Researcher: The target is a proteasome assembly chaperone family protein from a Candidatus Bathyarchaeota archaeon, with this sequence: MSLKFSEKTVTIEEKTLHGSICELENAVLAFFWVGEKPKLGGLSVTLPDRSSSQLLGDRGEMLSRMIGERIASGFDKIALVSTNLPMGFEGKPVLGLLNELLNDGKE

The starting design is a 74-residue minibinder: SMTLRQRAIKAALEVLIEIAEENPPVDKARIKSLEEQAKGASDDKKLLVVAQMLMTVLKRGGLKVEFDYEYALN

Structure prediction before any mutation:
């Protein structure tokens, strides 16, 4: 089995937000970042019971945990989520991009 | 008893090790070395191992990623 990433982007006020998601047998990996180069930033882990912990980083903690809880709920799998977003970046576009990524699996 | 944080660290390590075993292109020797470093380590060291395992897995997945230590530690 190889890792397959679904990717989407959106441009907001001249910033490019990237989202990348990979569903695996035992987990879902999700990455959200702003800019050209993918970067790991914070890291949250959400267990199948929807309990979540921000393991690395404080910036964007609530958003990262929300993303993870939605992923874990939707796939019934552990979610590993990394966000690397500028301070004060609005969360709504990130959740919107997540929704687009999740709907892509229908097709 | 384990805290939620400790359960999350353990789950992340187990998931990443399993991903490496299921995906032949992943550097299994690197993953095994990292697993040994995590044994008996502090929670902070285990978190660094989680980050390094994740980067190792992603390197084989075609996503060229860097780790932003300033972001993660601040």
């Amino acid at each position: 089995m190889s890792l397959k990433f679904s990717e989407k982007t959106v441009t907001i006020e001249e910033k490019t937000l990237h989202g990348s998601i990979c569903e695996l047998e035992n987990a879902v990996l999700a990455f959200f970042w702003v800019g050209e180069k993918p970067k790991l930033g914070g890291l949250s882990v959400t267990l199948p019971d929807r309990s979540s912990s921000q393991l690395l980083g404080d910036r964007g903690e609530m958003l990262s945990r929300m993303i993870g809880e939605r992923i874990a709920s939707g796939f019934d799998k552990i979610a590993l989520v990394s966000t690397n977003l500028p301070m004060g970046f609005e969360g709504k576009p990130v959740l919107g991009l997540l929704n687009e990524l999740l709907n892509d699996g229908k097709e | 008893s384990m805290t939620l944080r400790q359960r999350a660290i353990k789950a992340a390590l187990e998931v990443l090790i399993e991903i490496a075993e299921e995906n032949p292109p992943v550097d299994k020797a690197r993953i095994k070395s990292l697993e040994e470093q995590a044994k008996g380590a502090s929670d902070d060291k285990k978190l660094l191992v989680v980050a390094q395992m994740l980067m190792t897995v992603l390197k084989r997945g075609g996503l060229k990623v860097e780790f932003d230590y300033e972001y993660a530690l601040n």

What does the site look like?

Modeller: It consists of strands and their neighboring loops. Binder helices 1 and 3 cover nonpolar target residues including Phe31, Leu40, Val45 and Leu55. The binder loop after helix 3 pairs with the backbone of target Pro38 and Leu40, and helix 4 reaches target Arg59 and Asn84. All structures and changes in binding described here are predictions, not measurements.

Researcher: Each mutant is compared with the parent, the best design so far. What does p.Arg60Gly do?

Modeller: It is predicted to be beneficial, and the mutant becomes the parent. Neither arginine nor glycine at this helix 3 position keeps a stable contact with the target, so the contacts do not explain the gain.

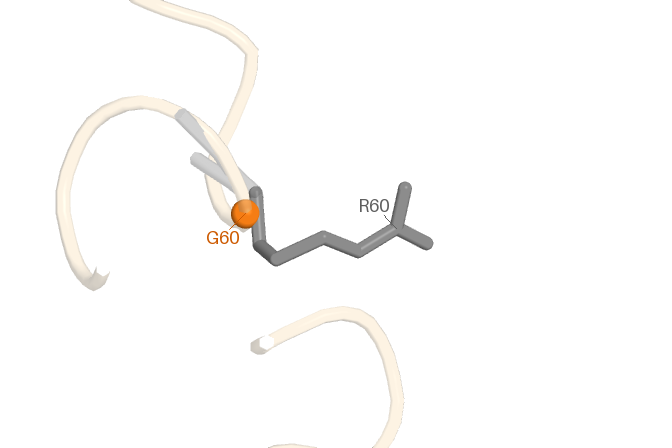
The p.Arg60Gly edit, with the old residue gray and the new orange; target residues, blue in close-ups, are too distant to appear. Throughout, dashed lines are the polar contacts of just the one model drawn; the text follows the consensus of the predictions, so the two can differ.

Researcher: And p.Leu47Ala, in the same helix?

Modeller: The prediction is beneficial, and the edit is carried forward. Alanine still rests against target Leu55 and Leu56, as leucine does. Binder Arg5 gains packing with target Leu55 and hydrogen bonds to the target backbone at Gln54 and Leu55, while binder Ala8, Val15 and Phe67 lose some packing. The smaller side chain may let the helices settle differently around target Leu55.

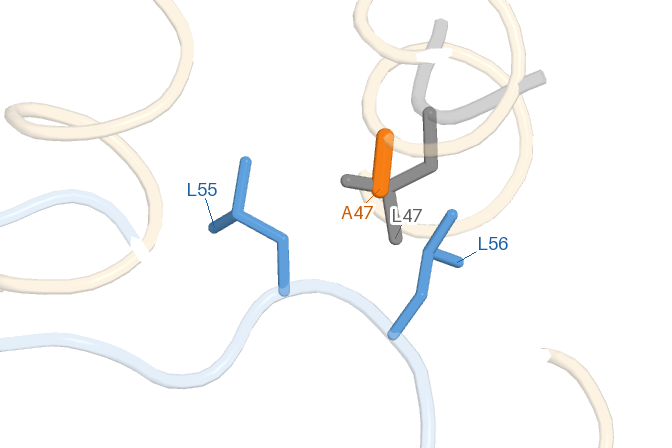
The p.Leu47Ala edit beside target Leu55 and Leu56.

Researcher: What about p.Asn23Phe, in the loop after helix 1?

Modeller: It is predicted to be neutral, so the parent stays. Asparagine meets target Leu3, and the phenylalanine ring also reaches target Met1 and Ser2. Chain ends are often mobile, which may be why covering this one adds little.

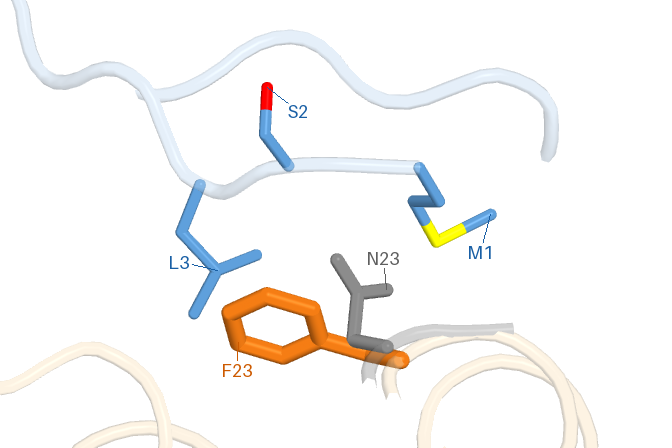
The p.Asn23Phe edit with target Met1, Ser2 and Leu3.

Researcher: How does p.Phe67Ile/p.Tyr71Gln fare?

Modeller: This pair is predicted to be beneficial, and both edits enter the parent. At binder loop position 67, isoleucine preserves the nonpolar contact with target Leu40. In helix 4, glutamine keeps tyrosine's contacts with target Gly41, Arg59 and Asn84 and its hydrogen bond to the target Leu85 backbone. It gives up the ring's other packing and the bond to the target Arg59 backbone. Nearby, binder Asp68 gains packing against target Lys39 and Asn84. Less bulk may help the loop seat itself, but neither edit can be credited alone.

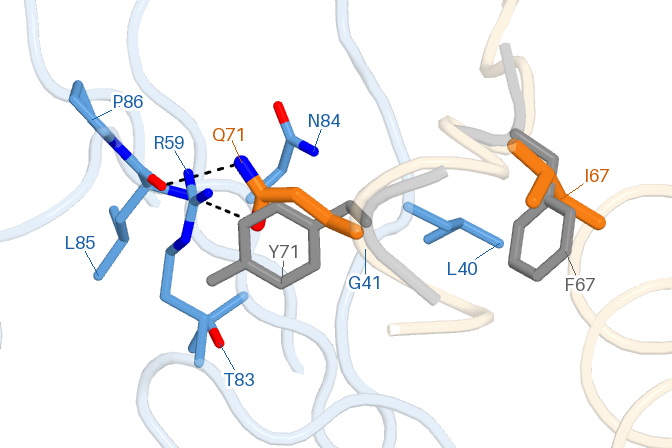
The p.Phe67Ile/p.Tyr71Gln edits among target Leu40, Gly41, Arg59, Asn84 and Leu85.

Researcher: What happens with p.Gln71Val?

Modeller: The predicted effect is neutral, and glutamine stays. Valine retains only the contact with target Gly41, and its side chain cannot hydrogen bond to target Leu85. That bond therefore seems dispensable, although new packing between binder Leu58 and target Leu40 may compensate.

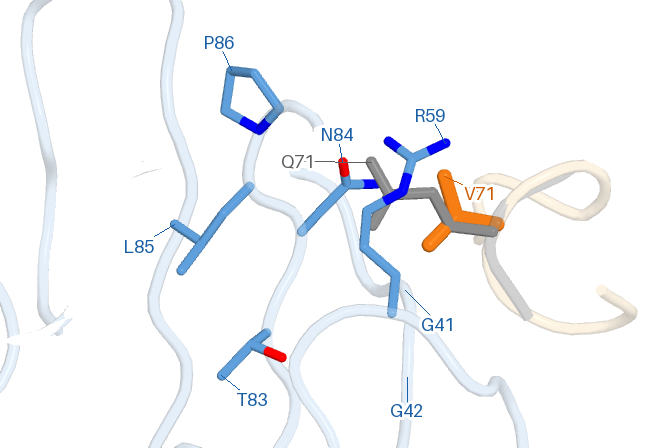
The p.Gln71Val edit near target Gly41, Arg59, Asn84 and Leu85.

Researcher: And p.Arg7Tyr/p.Gln71Leu?

Modeller: Together they are predicted to be neutral, and neither is kept. In helix 1, binder Arg7 lies against target Leu47 and forms a salt bridge with target Asp49, whereas tyrosine finds no lasting partner. Leucine at 71 still meets target Arg59 and Asn84, without glutamine's hydrogen bond. Neither polar interaction appears essential.

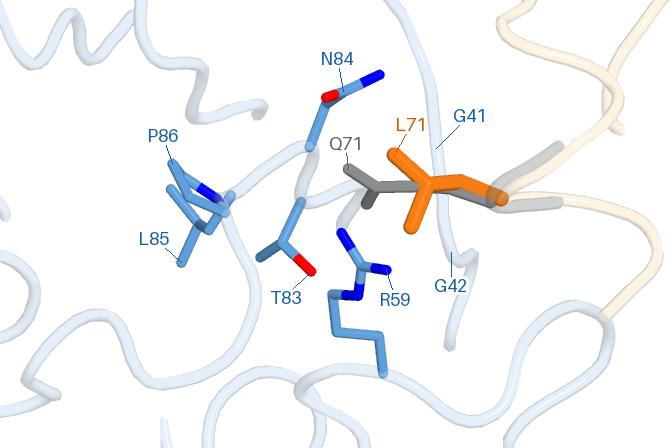
The p.Gln71Leu edit near target Gly41, Arg59, Asn84 and Leu85.

Researcher: What comes of p.Ile17Lys/p.Val65Ile?

Modeller: A neutral prediction leaves the parent unchanged. Position 17 in helix 1 does not engage the target with either side chain. At loop position 65, isoleucine covers target Pro38, Lys39 and Leu40 just as valine does, so its extra carbon finds no new partner.

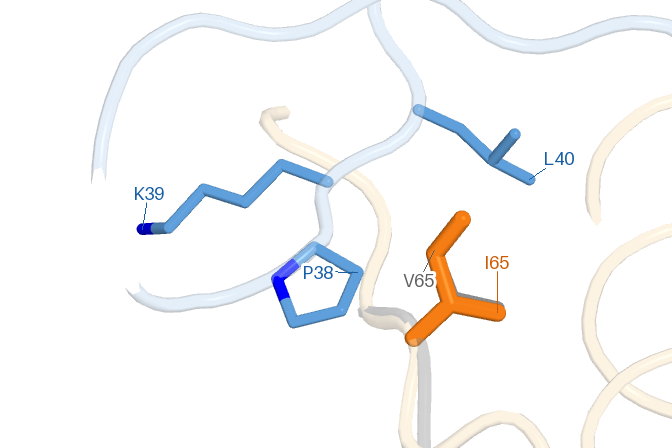
The p.Val65Ile edit alongside target Pro38, Lys39 and Leu40.

Researcher: How about p.Leu48Ala/p.Gln71Ser?

Modeller: That mutant is predicted to be deleterious and is set aside. Position 48 in helix 3 only grazes target Leu56, before and after. Serine at 71 is shorter than glutamine and loses both its packing and its hydrogen bond to target Leu85. Binder Val50 also parts from target Leu43, and binder Leu63 from target Pro38. Shrinking both side chains may loosen the wider fit, but their effects cannot be separated.

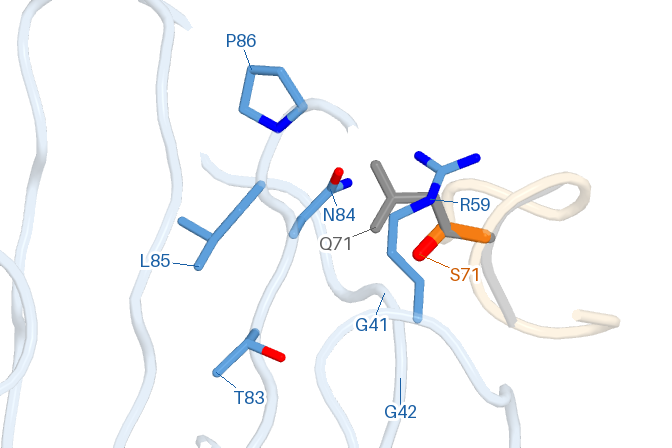
The p.Gln71Ser edit with target Gly41, Arg59, Asn84 and Leu85.

Researcher: What does p.Met55Gln do in helix 3?

Modeller: It is predicted to be neutral and is not adopted. In this parent, methionine merely brushes target Leu40, and glutamine does the same. There is probably little nonpolar contact for a polar side chain to spoil.

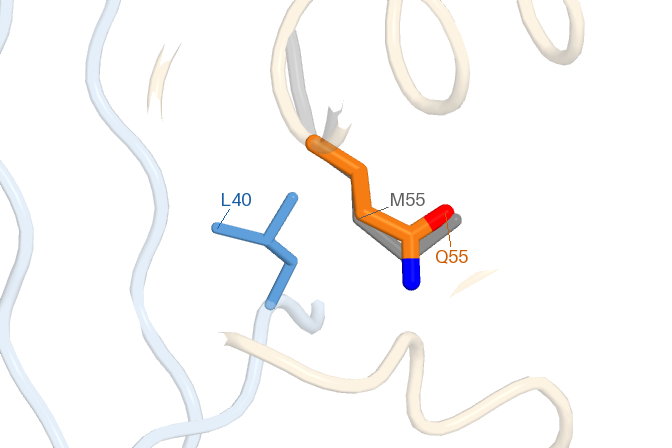
The p.Met55Gln edit next to target Leu40.

Researcher: And p.Arg5Leu, in helix 1?

Modeller: Neutral is the prediction, so arginine remains. Leucine drops the hydrogen bonds to the backbone of target Gln54 and Leu55 but still lies against Leu55. This suggests that those bonds contribute little overall, perhaps because water can satisfy the same groups.

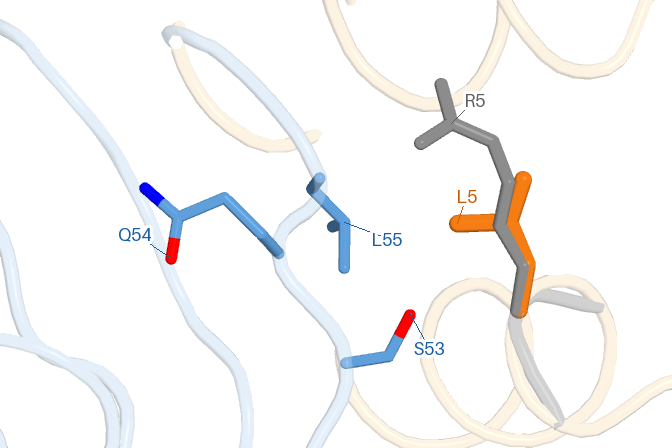
The p.Arg5Leu edit beside target Ser53, Gln54 and Leu55.

Researcher: Farther along that helix, what about p.Glu22Met?

Modeller: The edit is predicted to be neutral, and the parent stands. The binder's glutamate sits near target Glu25, another negative charge. Methionine removes that pairing but only skims target Met1, Glu25 and Asn26. Any repulsion is probably weak or screened by solvent.

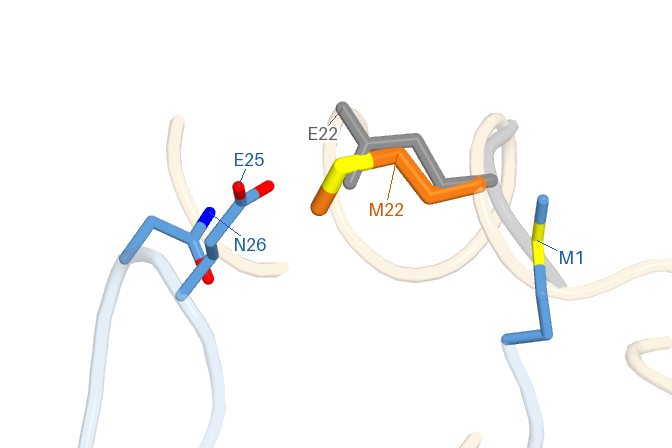
The p.Glu22Met edit near target Met1, Glu25 and Asn26.

Researcher: How does p.Leu16Ala compare?

Modeller: It comes out neutral in the prediction and is not retained. Leucine reaches from helix 1 to target Leu80, and alanine loses that contact. New packing nearby, including binder Val15 with target Ala27 and binder Ile19 with target Leu29, may offset the loss.

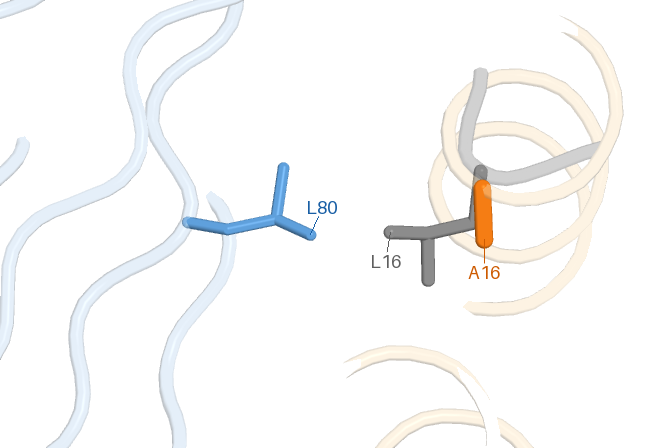
The p.Leu16Ala edit opposite target Leu80.

Researcher: And p.Glu18Leu/p.Ile19Val, both in helix 1?

Modeller: The pair is predicted to be neutral, leaving the parent in place. Leucine cannot reproduce glutamate's hydrogen bond to target Asn26, while valine maintains isoleucine's contact with target Leu24. Binder Val15 also loses its backbone hydrogen bond to target Asn26, so bonding to that residue looks optional.

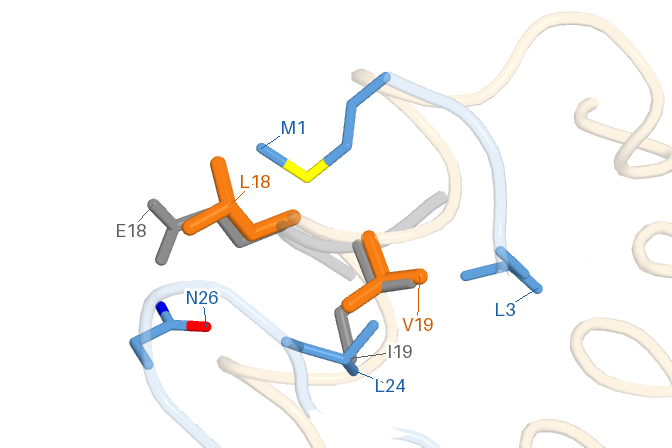
The p.Glu18Leu/p.Ile19Val edits with target Met1, Leu3, Leu24 and Asn26.

Researcher: What is the effect of p.Arg7His?

Modeller: It is predicted to be neutral, and arginine is kept. Histidine lacks the salt bridge to target Asp49 and makes only glancing contact with target Leu47. As a lone edit, it gives more direct evidence that the bridge is dispensable.

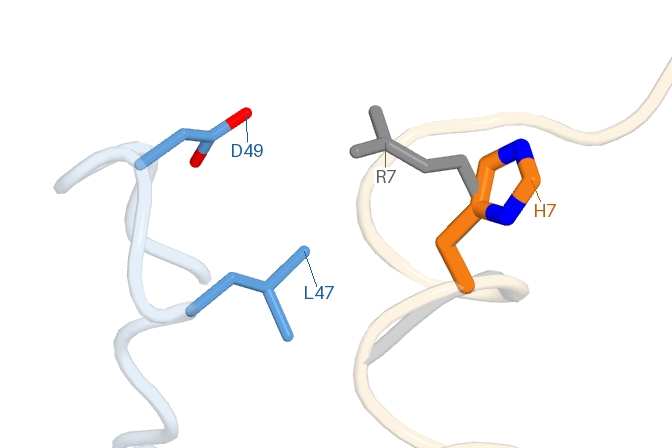
The p.Arg7His edit beside target Leu47 and Asp49.

Researcher: What about p.Glu66Ala/p.Asp68Ser, in the loop before helix 4?

Modeller: The predicted effect is deleterious, so neither edit is kept. In the parent, binder Glu66 pairs backbone to backbone with target Pro38 and Leu40. Binder Asp68 pairs likewise with target Leu40, hydrogen bonds to target Asn84 and rests against target Lys39 and Asn84. Of those bonds, only the one to Pro38 survives, and serine makes just faint contact. Binder Val50 and Leu63 also lose target Leu43 and Pro38, respectively. The original side chains may hold the loop in position for backbone pairing, though which matters more is unresolved.

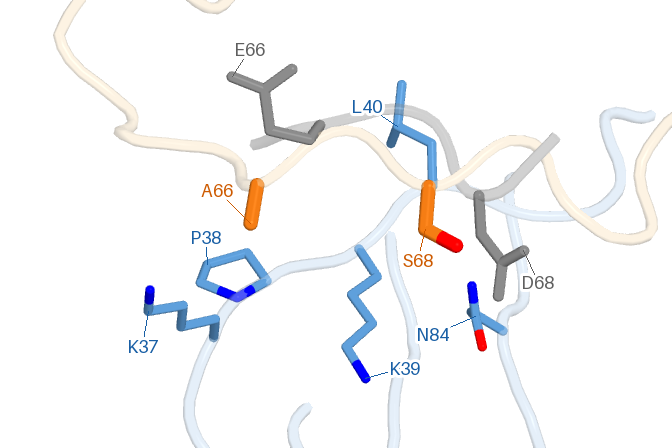
The p.Glu66Ala/p.Asp68Ser edits along target Lys37, Pro38, Lys39, Leu40 and Asn84.

Researcher: How does p.Val49Ile/p.Met55Gln do?

Modeller: This mutant is predicted to be neutral and does not replace the parent. Both positions are in helix 3. Neither valine nor isoleucine at 49 holds a target contact, and glutamine at 55, like methionine, stays at the fringe of target Leu40.

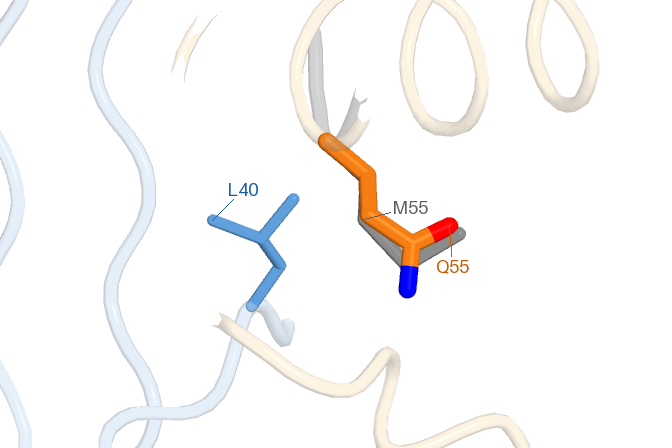
The p.Met55Gln edit of this pair, with target Leu40.

Researcher: And p.Val57Leu, in the same helix?

Modeller: With a neutral prediction, valine stays. It scarcely reaches target Leu3 and Leu29, whereas the longer leucine makes firm contact with Leu3. Binder Arg5 and Val15 lose interactions elsewhere, which may cancel any gain.

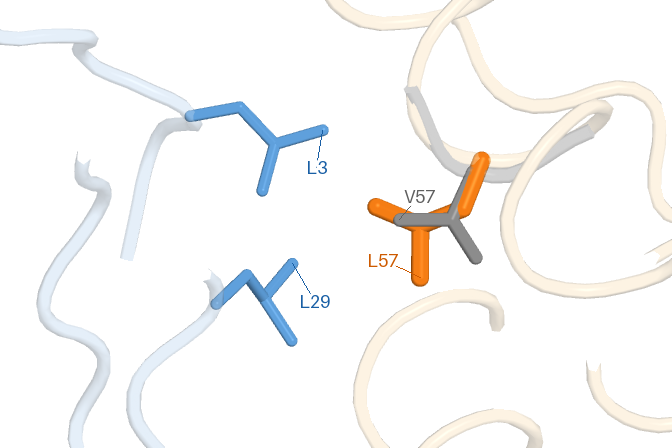
The p.Val57Leu edit near target Leu3 and Leu29.

Researcher: What does p.Leu48Ile/p.Val65Thr do?

Modeller: It is predicted to be neutral and is not carried forward. Binder position 48 remains in marginal contact with target Leu56. Threonine at 65 keeps valine's contacts with target Pro38 and Leu40 but loses Lys39. Its similar branched shape may be enough despite the polar hydroxyl.

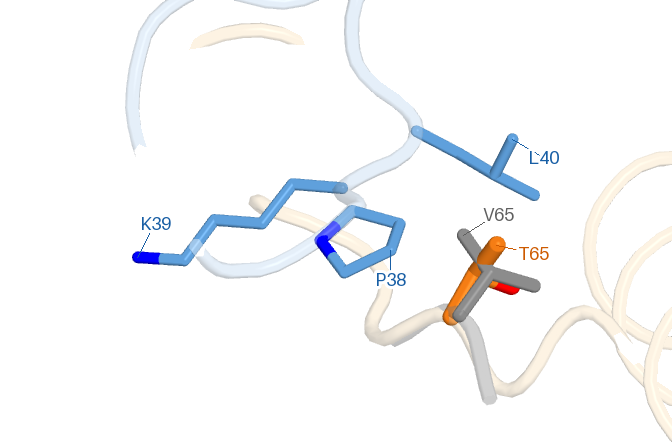
The p.Val65Thr edit alongside target Pro38, Lys39 and Leu40.

Researcher: Which design is best overall?

Modeller: The one carrying p.Leu47Ala/p.Arg60Gly/p.Phe67Ile/p.Tyr71Gln, which is predicted to be far better than the start. Its sequence is: SMTLRQRAIKAALEVLIEIAEENPPVDKARIKSLEEQAKGASDDKKALVVAQMLMTVLKGGGLKVEIDYEQALN

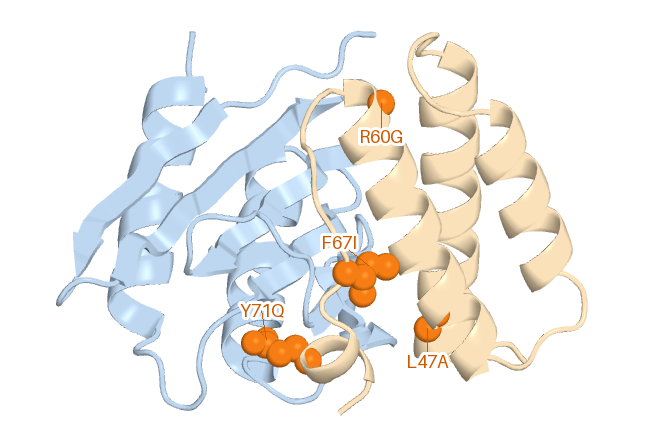
The whole final complex, with the target pale blue, the binder pale orange and the side chains that differ from the start as orange spheres.

Researcher: What does this target want from a binder?

Modeller: The predictions favor a nonpolar helical face over the target's strands. Binder Ala8 and Ala12 meet target Val45, binder Ile9, Ala47 and Val50 gather around target Leu55, and binder Leu54 and Leu58 cover target Phe31. Of these, only position 47 is varied, and there alanine is preferred to leucine. Glycine is favored over arginine at binder position 60, for no reason visible in the contacts.

They also favor a binder loop paired with the backbone of target Pro38 and Leu40, with Glu66 and Asp68 retained and a branched side chain at 65. Binder Ile67 and Gln71 together are preferred to the aromatic pair, and valine also serves at 71.

The combinations to avoid are alanine at binder position 66 with serine at 68, and alanine at 48 with serine at 71. Extra packing near the target's N terminus brings no predicted gain, and the polar contacts of binder Arg5, Arg7 and Glu18 appear replaceable.